User: The target is a tetratricopeptide repeat protein from Thomasclavelia.

Target sequence: MEVVNEMKSEKMCILCSSVKELIHVKDYKNAFEMVYEFMAQFPNNPEPHNLLGILLKIKGKHTLAMKHFRVAWVLDPTYKPANQNLSNCGSFYSNFKYAYDENDCPKEKKSEYRIVYDDRHIGHVEKIK

Starting minibinder: DDYLDFEKKKLEAGRKAVLKRAIRLVDKLAPDSPLGKTVKARIKSAEDSGSAPAVVSALAALIASMEKNGGDEDLAEEALDIVIDLKENFFDQ

Here is the predicted structure of the unmutated complex.
């Protein structure tokens, strides 16, 4: 059980980092091929669907991309990158920074706004950006 | 109590509808293929057990095969909608 989870986690880390690099060098053909291979091999893992969503978004297939992000969320509701990409890519002026893995996700998601206290202990809501 | 019976029947009807949509999709994409037959077998199992994770994984594999081979984008969107609706009708949301 633990050994199988560690092997799946390691393979998913390799997938995410490899696809991120392939996208960085604009090798989309190999990025798509790698994602499809892993999706077929690991049909219950959310990572291939999230990465395919990113690739489809880059290629201008917005509706299909959003649905792949949703499928990643369906497969694992705790998978933060898919949720973040759904939110960012669904907004009108989204920040085009894709979340490839959990390292691309904020640790404190409520930090989108924060309360800052001044010297008089008066709280001010600040938007992060 | 009639409200509870209505909710149970609504849930059961929704499950049957999404599984029926899945069968129709498989018949469009891969009616005679081993993968299509696998998806149909898992749909029958899900109907009997009330649990659909095997259907979700089999549909994901079919979608991957279709998209890799340059399949119809409208059918790909329909297949993804069915996966999402399976979550709504079988999985906790």
């Amino acid at each position: 059980m633990e050994v199988v989870n560690e092997m799946k986690s390691e393979k998913m880390c390799i997938l995410c980092s490899s696809v991120k690099e392939l996208i960085h060098v604009k090798d989309y053909k190999n990025a798509f091929e790698m994602v499809y291979e892993f999706m077929a091999q690991f049909p219950n893992n959310p990572e291939p669907h999230n990465l395919l969503g990113i690739l489809l978004k880059i290629k201008g297939k917005h509706t299909l991309a959003m649905k792949h992000f949703r499928v990643a969320w369906v497969l694992d509701p705790t998978y933060k990158p898919a949720n973040q990409n759904l939110s960012n890519c669904g907004s009108f002026y989204s920040n085009f920074k894709y979340a490839y893995d959990e390292n691309d996700c904020p640790k404190e998601k409520k930090s989108e706004y924060r309360i800052v206290y001044d010297d008089r202990h008066i709280g001010h809501v600040e938007k992060i950006k | 109590d009639d409200y509870l019976d209505f909710e149970k029947k609504k849930l059961e009807a929704g499950r049957k509808a999404v599984l029926k949509r899945a069968i129709r999709l498989v018949d469009k994409l891969a009616p005679d293929s081993p993968l299509g037959k696998t998806v149909k077998a898992r749909i029958k199992s899900a109907e009997d057990s009330g649990s659909a994770p095997a259907v979700v994984s089999a549909l994901a594999a079919l979608i991957a095969s279709m998209e890799k081979n340059g399949g119809d984008e409208d059918l790909a969107e329909e297949a993804l909608d069915i996966v999402i609706d399976l979550k709504e009708n079988f999985f906790d949301q």

Advisor: All the structures and binding effects here come from computation rather than measurement.

User: The binder's Q93 sits in a loop and makes no lasting contact with the target. Would Q93N change how the binder holds on?

Advisor: No, predicted binding is essentially the same. N93 finds no stable partner either, so shortening this amide probably matters little. The starting design remains the parent.

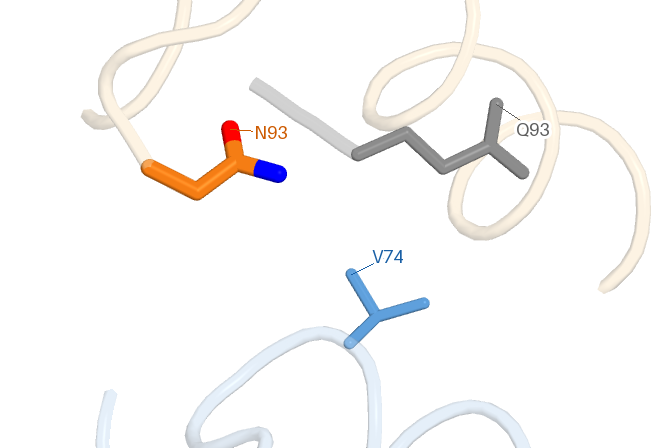
Q93N near target V74, with the old binder overlaid on the new pose; the old side chain is gray, the new one orange and target residues blue. Only one of the repeated predictions is pictured each time, with dashes for its possible hydrogen bonds; the discussion ignores those that don't recur across predictions.

User: Binder E77, in helix 4, rests against target T63 and K67 and forms a salt bridge with that lysine. What's E77Y likely to do to binding?

Advisor: Likely diminish it. Y77 touches target T63, L64 and K67, but the salt bridge is gone, and binder D81 no longer packs against K67. The ring apparently cannot make up for the charge.

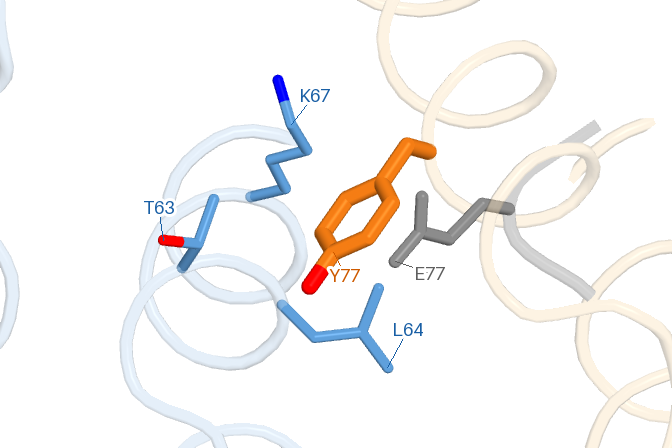
E77Y with target T63, L64 and K67.

User: Binder I84, also in helix 4, lies against target R70 and V71. Could I84F weaken the interaction?

Advisor: Yes, it likely weakens it greatly. No reliable pose emerges, so there are no new contacts to read. The ring may be too bulky for this spot.

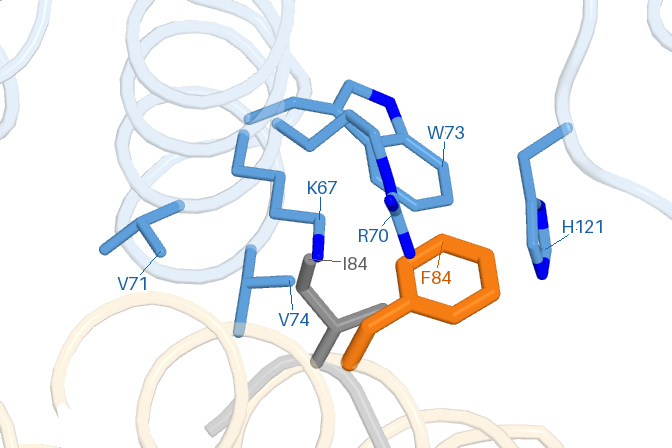
I84F with nearby target residues, including R70, V71 and V74.

User: In helix 3, binder E67 touches target Y36 and hydrogen-bonds to target H68. Predict the consequence of E67H.

Advisor: Probably stronger engagement, and this variant becomes the parent. H67 gives up the hydrogen bond but packs against target Y36 and L52, suggesting that a ring suits this partly hydrophobic patch. Binder E77, V83 and I84 pick up target L64, V74 and K67 respectively, while binder S57 and K68 lose touch with target P43 and Y36.

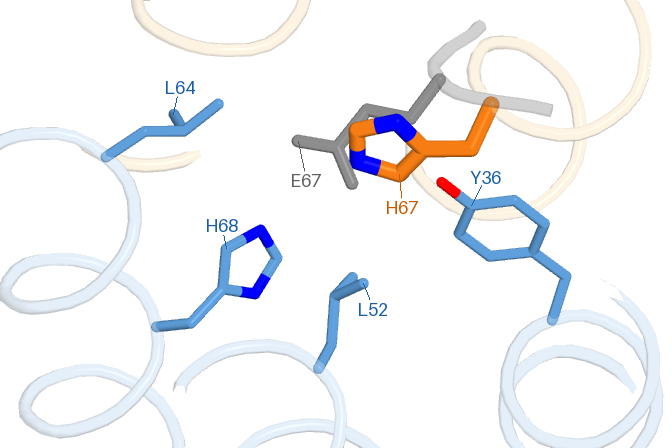
E67H with target Y36, L52, L64 and H68.

User: With binder H67 against target Y36 and L52, does H67Y strengthen or weaken the complex?

Advisor: It is predicted to strengthen it. Y67 keeps both contacts and also packs against target H68 and hydrogen-bonds to it. Tyrosine seems to combine the ring's packing with the polar link that glutamate offered. The Y67 variant is now the parent.

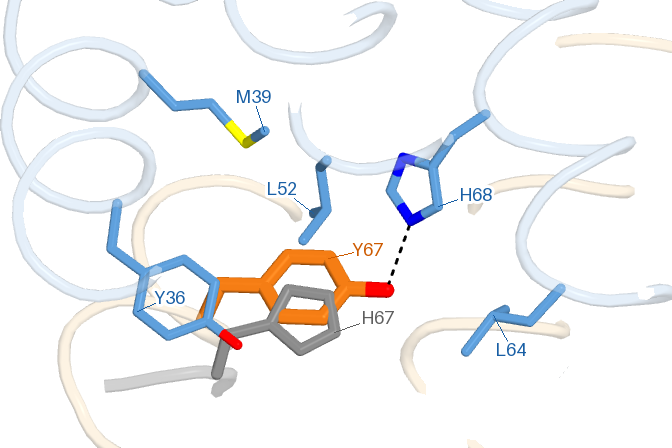
H67Y with target Y36, M39, L52, L64 and H68.

User: In this parent, binder E77 touches target L64 and K67 and pairs with the lysine's charge. What does E77S do to the strength of the complex?

Advisor: It weakens it, by prediction. S77 hydrogen-bonds to target K67 but loses the packing and the salt bridge. A short, neutral side chain looks like a poor substitute for glutamate.

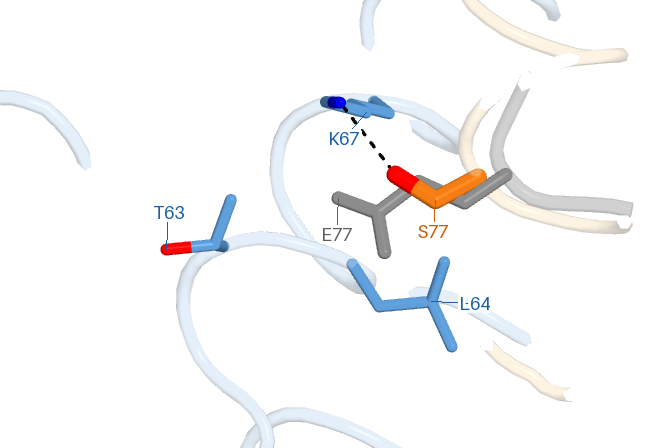
E77S with target T63, L64 and K67.

User: Binder E73, in helix 4, forms a salt bridge with target K61 and touches target L64. Would E73D make the binder hold any differently?

Advisor: Yes, more weakly in the prediction. D73 keeps the bridge and packs against both residues, but contacts shift elsewhere: binder V83 and I84, for example, lose target V74 and K67. Perhaps the shorter acid pulls the helix out of place to reach its partner.

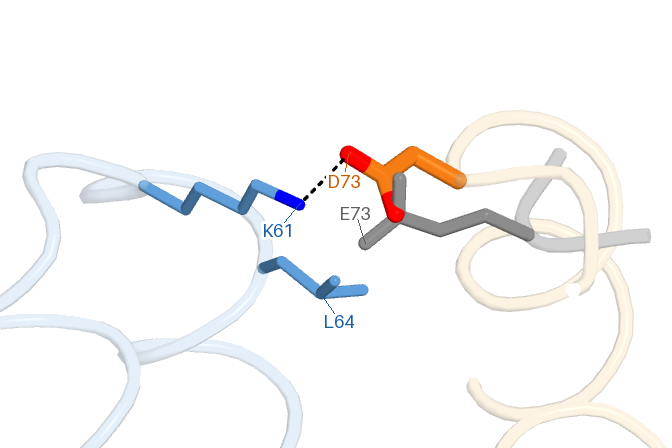
E73D with target K61 and L64.

User: Binder A60, in helix 3, sits against target P43. What's A60I likely to do to binding?

Advisor: Likely nothing. I60 reaches target M39, H49 and L75 as well as P43, but binder A61, V83 and I84 each lose a contact. The gains and losses may cancel, and the parent keeps its alanine.

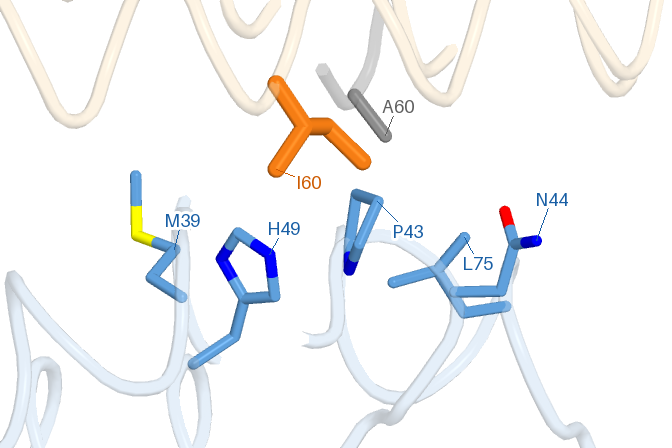
A60I with target M39, P43, N44, H49 and L75.

User: Binder I84 now touches target K67, R70 and V71. Could I84V weaken the interaction?

Advisor: Yes, it likely does. V84 touches target R70 and V74 but loses K67 and V71, and binder E77 loses its salt bridge. Valine, one carbon smaller, probably underfills the site.

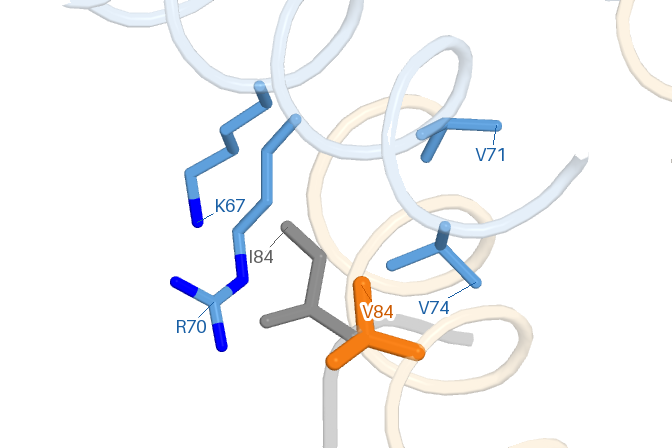
I84V with target K67, R70, V71 and V74.

User: Binder D81, in helix 4, packs against target K67 and forms a salt bridge with it. What would D81Y mean for target engagement?

Advisor: Probably much weaker engagement. Y81 still touches the lysine, but a hydrogen bond replaces the salt bridge. That suggests the target's K67 favors a negative charge here too.

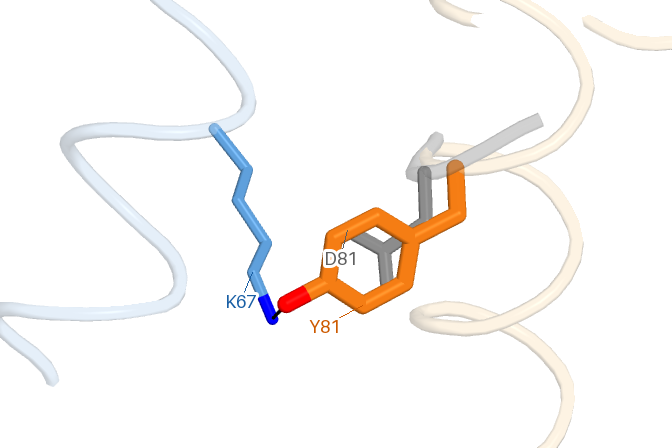
D81Y with target K67.

User: Back at binder I84, against target K67, R70 and V71, does I84T strengthen or weaken the complex?

Advisor: It is expected to weaken it sharply. T84 keeps only target R70. Threonine is about valine's size but more polar, so its poorer showing suggests this site needs hydrophobic character as well as the right volume.

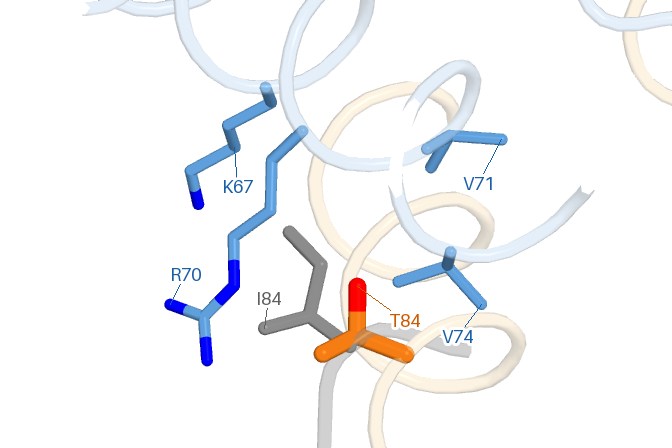
I84T with target K67, R70, V71 and V74.

User: What does E77L do to the complex, given binder E77's contact with target L64 and salt bridge to target K67?

Advisor: It weakens it greatly in the model. L77 packs against target T63 and L64 but leaves K67, and binder D81 stops packing against that lysine too. Hydrophobic contact again seems unable to replace the charge pair.

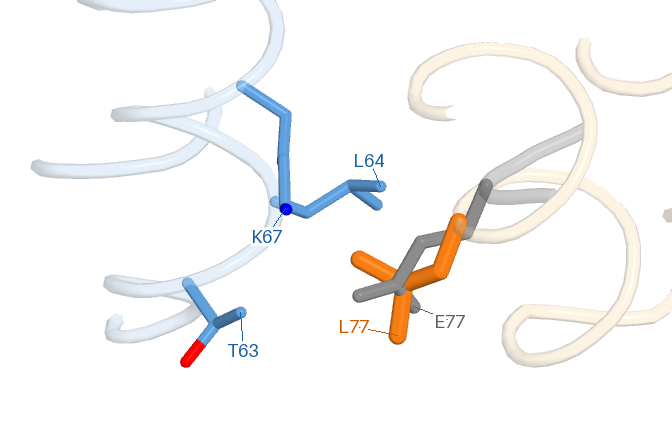
E77L with target T63, L64 and K67.

User: Binder K87, in helix 4, lies against target W73 and V74. Would K87I make any difference to binding?

Advisor: Yes, predicted binding is far weaker. I87 touches target V74 and L75 but loses W73, while binder L80 and V83 lose target V71 and V74. Lysine's long, flexible chain may lie along the tryptophan in a way that branched isoleucine cannot.

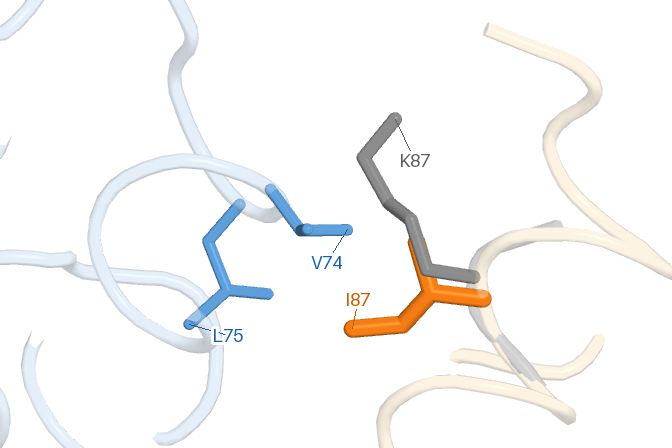
K87I with target V74 and L75, the old binder overlaid on the new pose.

User: Binder V83, in the same helix, touches target V71 and V74. What's V83I likely to do?

Advisor: Likely diminish binding. I83 keeps both contacts, while the salt bridge between binder E88 and target R70 disappears. The extra carbon may nudge the helix, though the local contacts don't explain the drop.

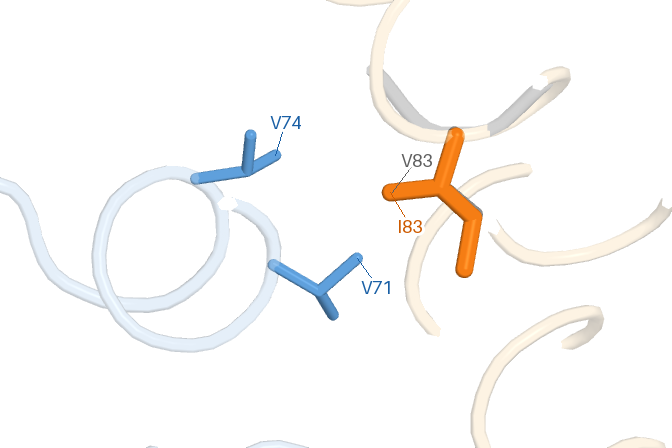
V83I with target V71 and V74.

User: Could E77K weaken the interaction, where binder E77 touches target L64 and pairs with target K67?

Advisor: Yes, it likely weakens it severely. K77 touches target T63 and K67, putting like charges together where there was a salt bridge. Repulsion probably adds to the loss of charge pairing shared by every swap here.

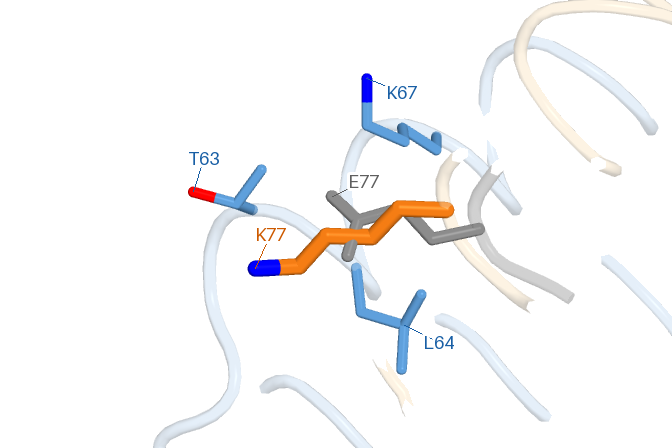
E77K with target T63, L64 and K67.

User: Binder A64, in helix 3, rests on target M39 and A40. Predict the consequence of A64S.

Advisor: Probably far weaker engagement. S64 touches the same two residues, so the contacts alone don't account for it. Burying a hydroxyl against nonpolar side chains may be costly, and serine also favors helices less than alanine does.

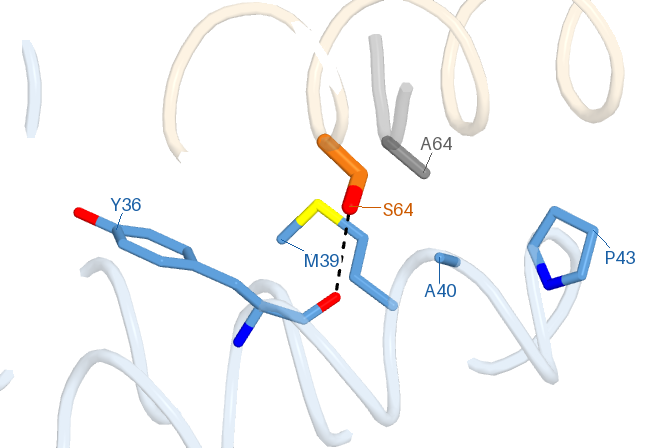
A64S with target Y36, M39, A40 and P43.

User: Binder I63, also in helix 3, only grazes target H49. Does I63W strengthen or weaken the complex?

Advisor: It is predicted to weaken it drastically, leaving no dependable pose. Tryptophan may crowd the interface or disturb the binder's own packing, so a light contact need not mean spare room.

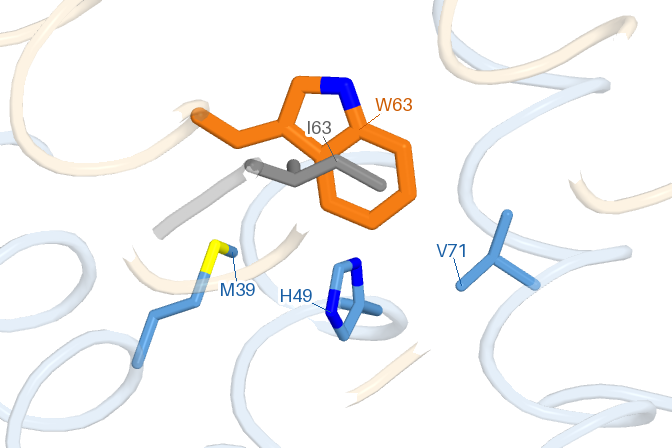
I63W with target M39, H49 and V71.

User: Binder L80, in helix 4, packs against target K67, H68 and V71. What does L80Y do to the strength of the complex?

Advisor: It is expected to weaken it greatly, and the binder can no longer be placed with confidence. Leucine probably fills a snug site that cannot take a larger ring with a polar tip.

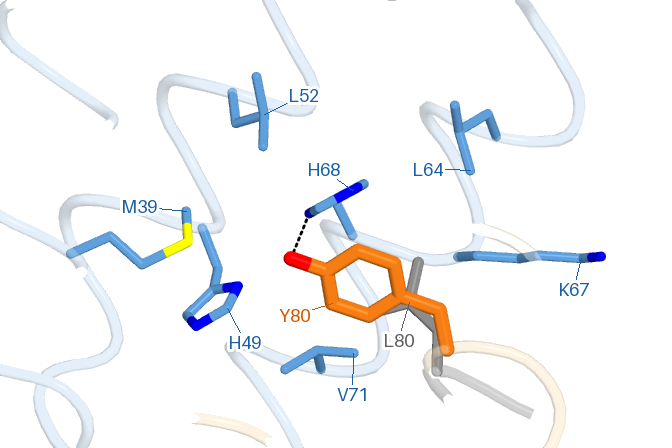
L80Y with surrounding target residues, including K67, H68 and V71.

User: Which design comes out best overall?

Advisor: The one carrying E67Y, reached through E67H and then H67Y. That is its only difference from the start, yet it is predicted to bind far better, with a confidently modelled interface.

Final sequence: DDYLDFEKKKLEAGRKAVLKRAIRLVDKLAPDSPLGKTVKARIKSAEDSGSAPAVVSALAALIASMYKNGGDEDLAEEALDIVIDLKENFFDQ

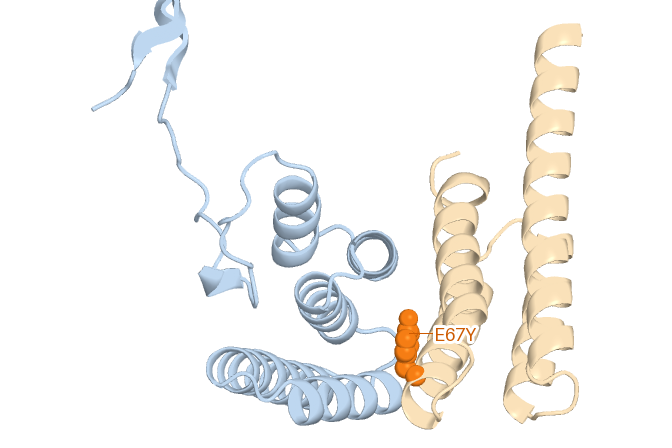
The final complex, with the target pale blue, the binder pale orange and the E67Y side chain as orange spheres.

User: So what does this target want from a binder?

Advisor: The predictions favor closely fitted nonpolar side chains on helices 3 and 4, flanked by acids. On helix 3, they prefer a ring at binder position 67, with tyrosine the best tried, packing against target Y36 and L52 and hydrogen-bonding to target H68. Binder A64 does best small and nonpolar against target M39 and A40, while position 60 accepts alanine or isoleucine.

On helix 4, binder L80, V83 and I84 cover the patch around target V71, and binder K87 lies along target W73 and V74. Binder E77 and D81 both pair with target K67, and glutamate is favored over aspartate at binder position 73, facing target K61. Binder E88 and K68 add modelled salt bridges to target R70 and E37, though neither is tested by a swap.

The predictions argue against removing or reversing the charges facing target K67, putting bulky aromatics at binder positions 63, 80 or 84, and adding a hydroxyl at 64 or 84. They also disfavor shrinking binder I84, enlarging V83 or trading K87 for isoleucine.